A leucine sat in the middle of this site, on a surface built mostly of beta strands, with an arginine to either side. It belonged to a double zinc ribbon domain-containing protein from Eubacteriales.

The target sequence was: MSHFPNIRDQLFHVPSQQVGTALGGCLTSNLVTVRFKKGPVLSIRLAELVPNKNQPCPHCGRQLKPDRDGVCKDCYTVLCPICQECKCTEAKMI

The starting design was an 84-residue minibinder: SPEEKLKKVIKKLREFIASLLNEGLVSFGQVSIQNGNPYVSLEVKSKEKLEKVKKKIKEELGIGKYELLEGEDYYLIFVNANKQ

A model of the two together, with the target as the first chain:
Amino acid sequence: MSHFPNIRDQLFHVPSQQVGTALGGCLTSNLVTVRFKKGPVLSIRLAELVPNKNQPCPHCGRQLKPDRDGVCKDCYTVLCPICQECKCTEAKMI
Amino acid sequence: SPEEKLKKVIKKLREFIASLLNEGLVSFGQVSIQNGNPYVSLEVKSKEKLEKVKKKIKEELGIGKYELLEGEDYYLIFVNANKQ
Repeated sequence: MSHFPNIRDQLFHVPSQQVGTALGGCLTSNLVTVRFKKGPVLSIRLAELVPNKNQPCPHCGRQLKPDRDGVCKDCYTVLCPICQECKCTEAKMI
Repeated sequence: SPEEKLKKVIKKLREFIASLLNEGLVSFGQVSIQNGNPYVSLEVKSKEKLEKVKKKIKEELGIGKYELLEGEDYYLIFVNANKQ
């Protein structure tokens, strides 16, 4: 994600597809301390996280959420099951 | 100076966290700065330990209000330490 999360923010870790809570971190190293809901406390790179928040689909307005709808591991787009697959599927490498 | 005052608070909070870890009351503790405010994040694995930690926050830090999140088998405590 492009902004450092606040303490207590709900986060989605895209490589592992897991939800966690922001406990703190280090701005200079871009590491976030995350308490995973089903797992340990780990230091996670900011770039591997997205906010676990509702967001509207840009095409149909359907409310999407990373932990419910999934996130593309390549482009980090929250998937809409109706309107579109992620943008990187069009560039298609396996 | 405000910077020296903040450094002293951070040191006190780190020592507080170290004591909780040494007593086995928390499984995790960290000091973080958010918008210039020092925060303590704690993880506690049982309700018995949670009650002891609550008492220590009040007695040692003088703080009676903080945020609590309950997970499946843990509790998270978030203390804003800028309120003295």

The binder's Phe28, Ser41, Leu76 and Phe78 surrounded that leucine, target Leu23. On the flanks, binder Glu67 formed a salt bridge with target Arg8, while binder Glu43 and Asp73 paired with target Arg35. Each trial mutated the best design so far, the parent. All structures and binding outcomes here were computed, with no experiment behind them.

## Trial 1: E72K

E72K reversed the charge of a binder loop glutamate that grazed target Lys37 and Lys38. Predicted affinity fell sharply, and no reliable complex emerged. Repulsion between lysines was one possible cause.

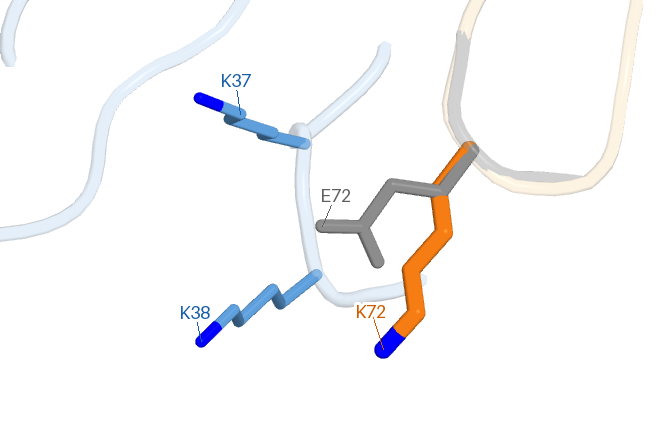
E72K is overlaid on the parent's pose, with the old side chain gray, the new one orange, and target Lys37 and Lys38 blue. These views use one predicted model apiece and draw its polar contacts as dashes; some don't hold up in repeat predictions, and the text doesn't count them.

## Trial 2: R14K/I33V/Q34D

In R14K/I33V/Q34D, only binder Gln34 had steady contacts, resting against target Asn6 and hydrogen bonding to the Ile7 backbone. The variant was predicted to bind far worse and could not be placed with confidence. Aspartate may have failed to replace that hydrogen bond, though no mutation was tested alone.

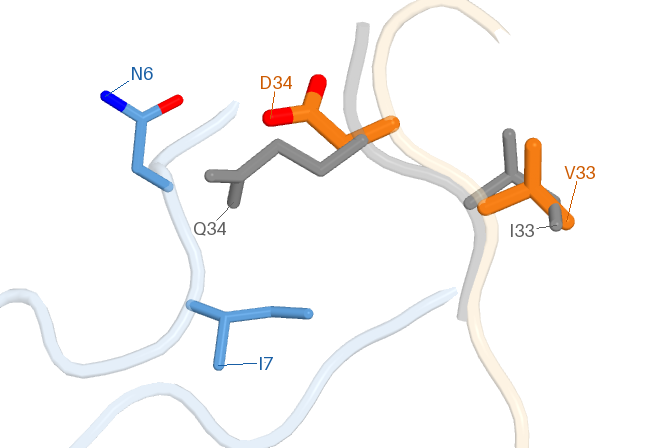
Q34D and I33V are overlaid on the parent's pose near target Asn6 and Ile7.

## Trial 3: E72G

E72G removed the loop side chain that brushed target Lys37 and Lys38. The calculation strongly disfavored it, leaving the binding mode uncertain. Since glycine adds no positive charge, losing the acid may have mattered both here and in E72K.

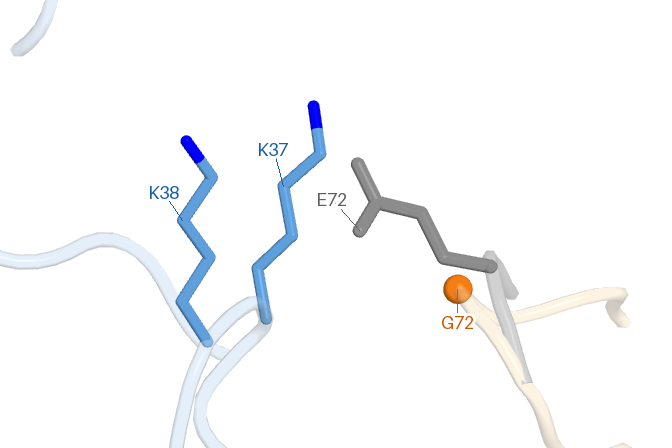
E72G is overlaid on the parent's pose beside target Lys37 and Lys38.

## Trial 4: L69Y

On the binder's third strand, L69Y enlarged a leucine that only just reached target Arg8 and Thr21. This was expected to be a weaker binder. Its placement was unreliable, so contacts could not explain why.

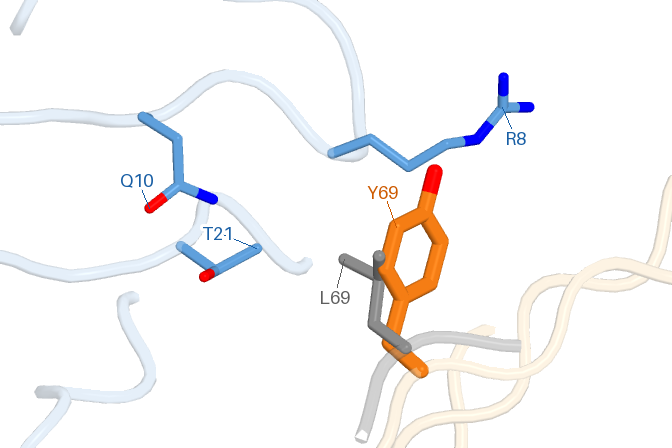
L69Y is shown with target Arg8, Gln10 and Thr21.

## Trial 5: E67W

E67W put tryptophan in place of the third-strand glutamate that lay against target Arg8 and paired with its charge. The mutation was predicted to diminish binding greatly. No convincing complex remained, perhaps because Arg8 had lost its only salt-bridge partner.

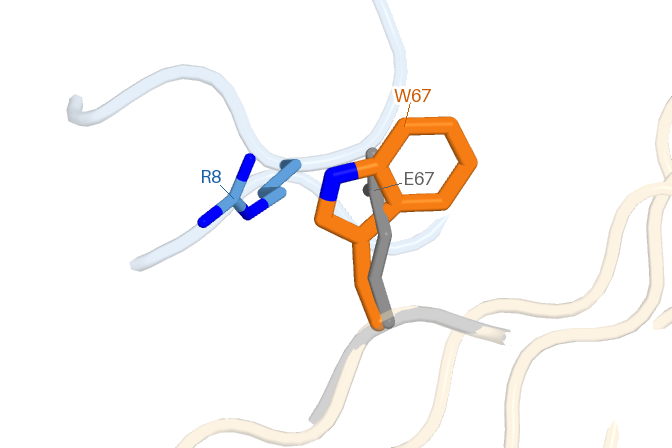
E67W is overlaid on the parent's pose at target Arg8.

## Trial 6: S32R

S32R replaced a small first-strand residue tucked against target Ile7. Predicted affinity dropped steeply, and the binder had no dependable orientation. A long, charged side chain may have been too much for that space.

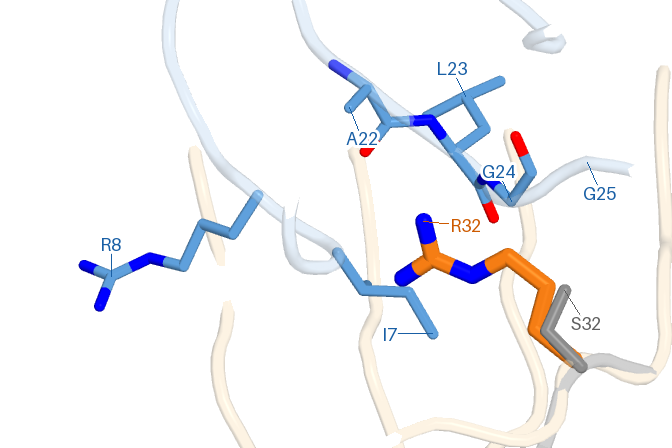
S32R is overlaid on the parent's pose near target Ile7, Arg8 and Leu23.

## Trial 7: N37E

N37E added an acid to the second strand, where binder Asn37 had no lasting target contact. Predicted binding was about the same. The glutamate also stayed clear of the target, which likely explained this, and the starting design remained the parent.

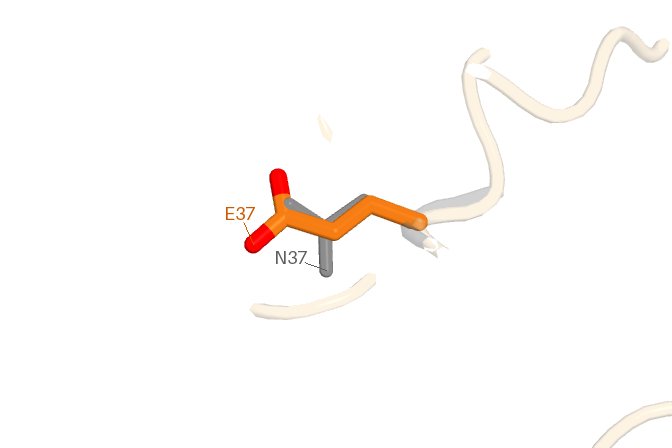
N37E is shown with no target residue close enough to draw.

## Trial 8: Q34N/N35K/L69D

Q34N/N35K/L69D changed the glutamine touching target Asn6 and Ile7, a loop asparagine without steady contacts, and the leucine skimming target Arg8 and Thr21. The combination was predicted to bind better and became the parent.

Binder Asn34 kept the hydrogen bond to the target's Ile7 backbone and nestled against both Asn6 and Ile7. Binder Lys35 grazed target Asn6, while binder Asp69 formed a salt bridge with target Arg8. The snug amide and the new charge pair were plausible contributors, but their effects could not be separated.

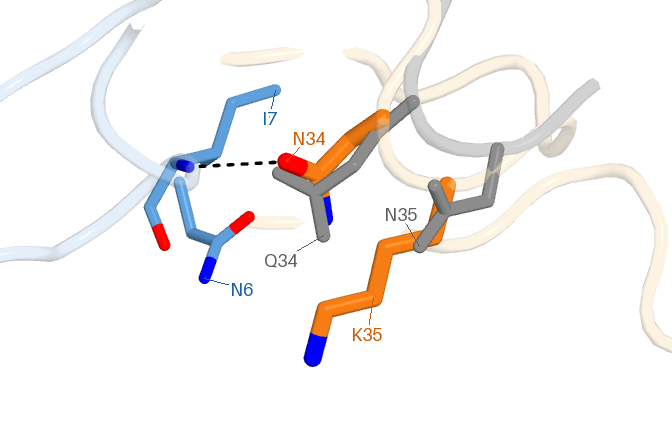
Q34N and N35K are shown beside target Asn6 and Ile7.

## Trial 9: Q30M

Q30M exchanged a first-strand glutamine, hydrogen bonded to target Thr33, for methionine. Predicted affinity rose, and the mutation was carried forward. Met30 lay across target Leu23, Gly24 and Thr33, suggesting that a flexible nonpolar chain suited this patch better than an amide. At target Arg35, binder Glu43 also regained its packing and binder Asp73 its salt bridge.

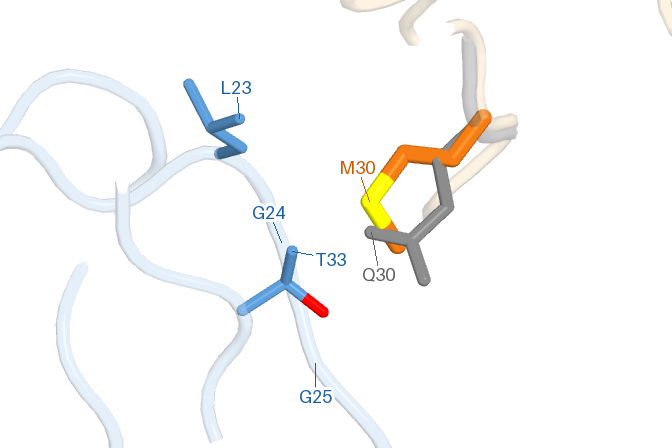
Q30M is shown with target Leu23, Gly24, Gly25 and Thr33.

## Trial 10: M30D

M30D swapped the methionine covering target Leu23, Gly24 and Thr33 for aspartate. The calculation disfavored it. Asp30 made no steady contact, and the regained interactions with target Arg35 disappeared. It was probably too short and polar for the patch.

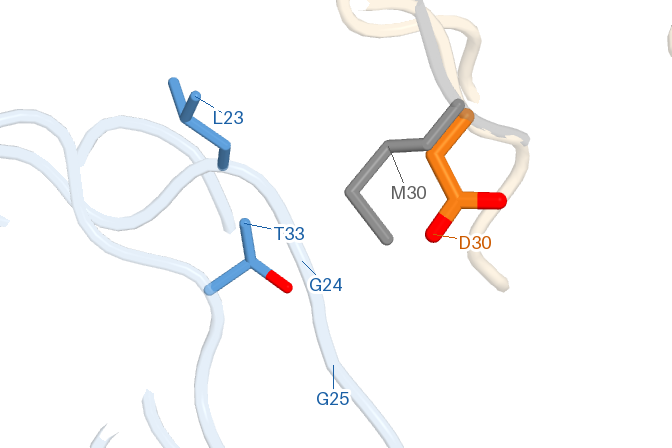
M30D is shown with target Leu23, Gly24, Gly25 and Thr33.

## Trial 11: S41W

S41W enlarged the second-strand serine that touched target Leu23 and hydrogen bonded to its backbone. The result was expected to be a much weaker binder.

Trp41 kept those interactions and also reached target Ile7 and Arg8, and new contacts appeared elsewhere. However, binder Phe28, Met30 and Asn34 lost their packing against target Thr33, Gly24 and Asn6, respectively. Bulk at the center probably shifted the surrounding fit.

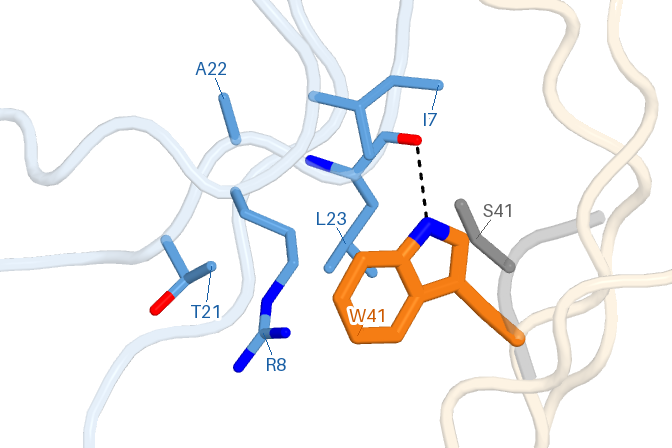
S41W is shown among target Ile7, Arg8, Thr21, Ala22 and Leu23.

## Trial 12: M30F/L68Q/Y74W

M30F/L68Q/Y74W altered the methionine over target Leu23, Gly24 and Thr33, a leucine grazing target Arg8, and a loop tyrosine against target Arg35. Together they were predicted to diminish binding severely.

Binder Phe30 touched target Gly24 and Gly25, leaving Leu23 and Thr33. Binder Gln68 made a backbone hydrogen bond to target Arg8, and binder Trp74 stayed on target Arg35 while bonding to the Lys37 backbone. Arg35 lost its packing with binder Glu43 and its salt bridge to Asp73. The losses may have outweighed the new bonds, though no single mutation could be blamed.

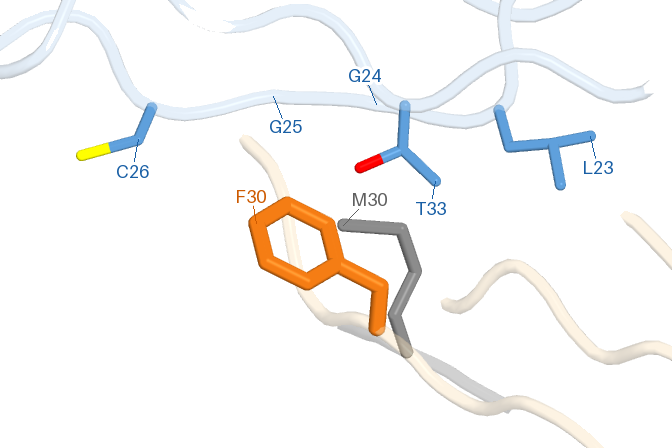
M30F is shown near target Leu23, Gly24, Gly25 and Thr33.

## Trial 13: E72D

E72D shortened the loop acid that now brushed only target Lys38. Predicted affinity hardly moved, and the parent kept its glutamate. Asp72 had no persistent contact, so comparison with lysine and glycine, tried on an earlier parent, suggested that negative charge mattered more than touch.

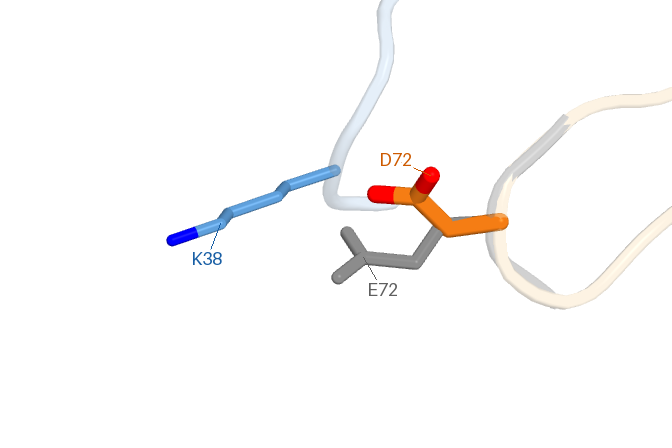
E72D is shown beside target Lys38.

## Trial 14: L76Y

L76Y replaced the fourth-strand leucine seated among target Thr21, Leu23 and Arg35. This design was predicted to bind far worse.

Tyr76 retained Leu23 and Arg35 but lost Thr21. Although binder Ser32 now reached target Gly24, binder Asn34 lost its Asn6 contact and Ile7 hydrogen bond, and binder Glu43 stopped packing against Arg35. The larger ring apparently disturbed the fit well beyond its own site.

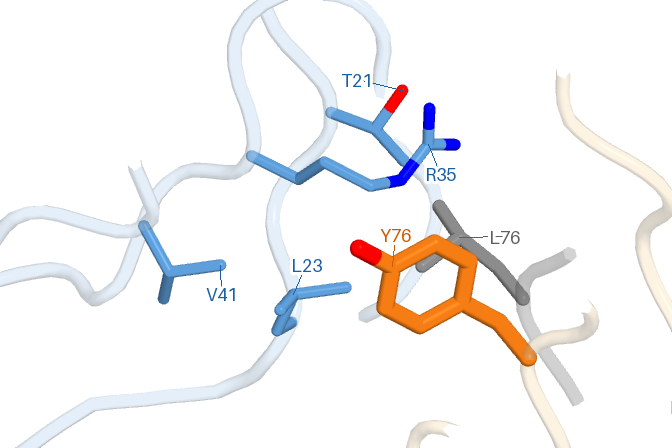
L76Y is shown among target Thr21, Leu23, Arg35 and Val41.

## Trial 15: E67W

E67W, now on the current parent, again removed the glutamate packed against and salt bridged to target Arg8. It was predicted to boost binding, and the variant became the parent.

Trp67 lay against Arg8, a pairing that can benefit from attraction between an aromatic ring and a positive charge. Why the reversal from trial 5? Binder Asp69 now supplied a salt bridge to Arg8, plausibly making Glu67 dispensable, although the parents differed at other positions too.

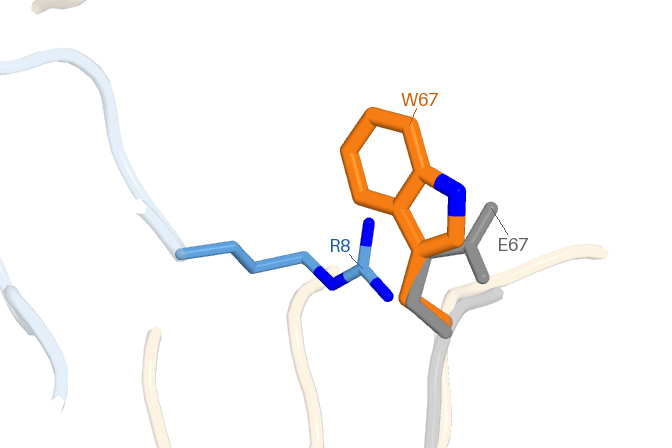
E67W is shown against target Arg8.

## Trial 16: F28S

F28S removed the first-strand ring covering target Leu23, Thr33 and Val41. Predicted affinity fell a long way. Ser28 managed only a glancing contact with Val41, so lost hydrophobic packing was the likely cause.

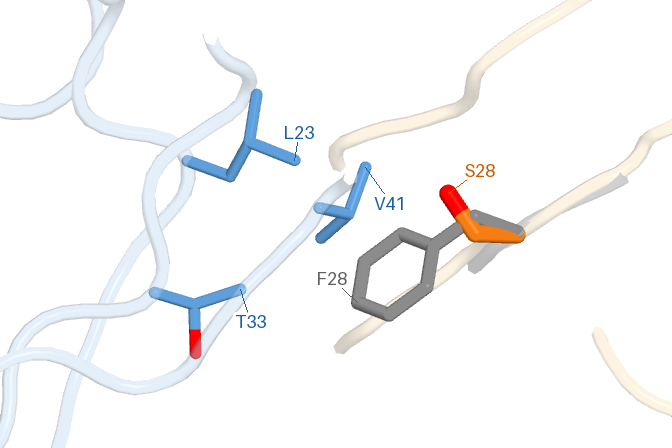
F28S is shown with target Leu23, Thr33 and Val41.

## Trial 17: W67N

W67N substituted a small amide for the tryptophan on target Arg8. The calculation showed little preference, and Trp67 stayed. Asn67 still rested against Arg8, hinting that the earlier gain owed more to removing an acid near binder Asp69 than to adding a ring.

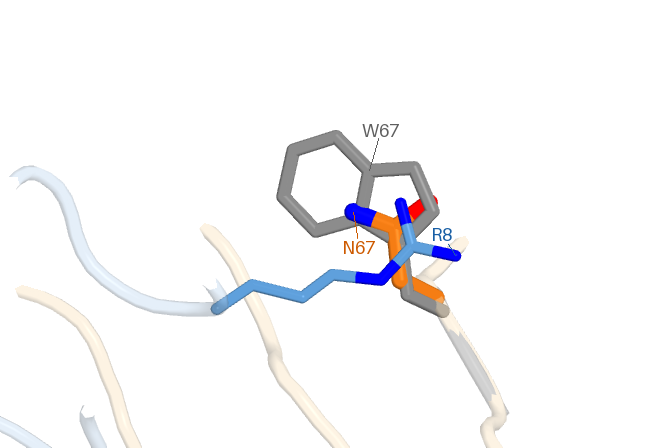
W67N is shown against target Arg8.

## Trial 18: N34W/K35S/E43W

N34W/K35S/E43W replaced the asparagine holding target Asn6 and Ile7, the lysine grazing Asn6, and the glutamate paired with target Arg35. The set was heavily disfavored by the calculation, and no trustworthy complex resulted. Losing the backbone hydrogen bond, losing the salt bridge or adding bulk could each have contributed.

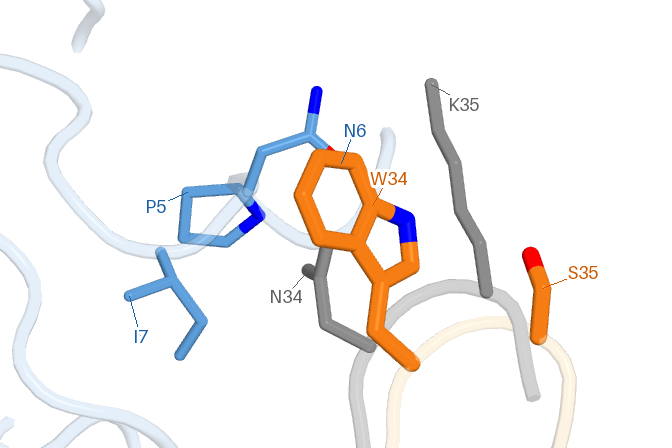
N34W and K35S are overlaid on the parent's pose near target Pro5, Asn6 and Ile7.

## The final design

The best design came from trial 15: SPEEKLKKVIKKLREFIASLLNEGLVSFGMVSINKGNPYVSLEVKSKEKLEKVKKKIKEELGIGKYWLDEGEDYYLIFVNANKQ

It carried Q30M/Q34N/N35K/E67W/L69D, had a confidently modelled interface, and was predicted to bind far better than the start.

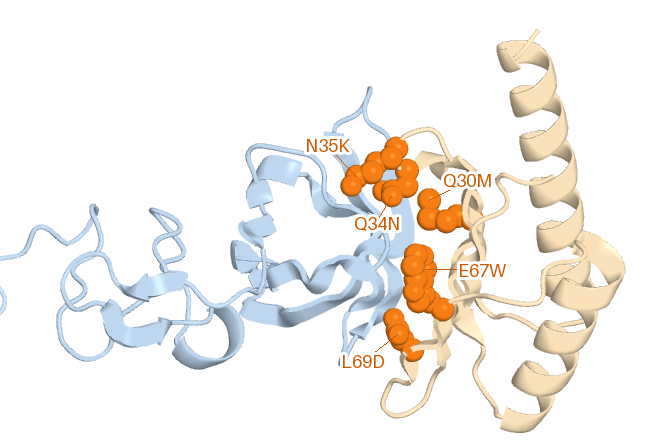
The final complex is shown with the target pale blue, the binder pale orange, and side chains that differ from the start as orange spheres.

At the center, the predictions favored close nonpolar packing around target Leu23, supplied by the binder's aromatic Phe28, flexible Met30 and compact Leu76, along with Phe78, which was never varied. They also favored small polar residues that hydrogen bonded to the target backbone: binder Ser41 at Leu23, and an amide at binder position 34 for Ile7.

On the flanks, the preferred design met positive charges with acids. Binder Glu43 and Asp73 paired with target Arg35, and binder Asp69 with target Arg8. With Asp69 present, a neutral tryptophan or asparagine suited binder position 67, while position 72 fared best as either acid.

The calculations argued against bulky replacements at binder positions 32, 41 and 76, shrinking Phe28, putting aspartate at position 30, and leaving target Arg8 without an acidic partner.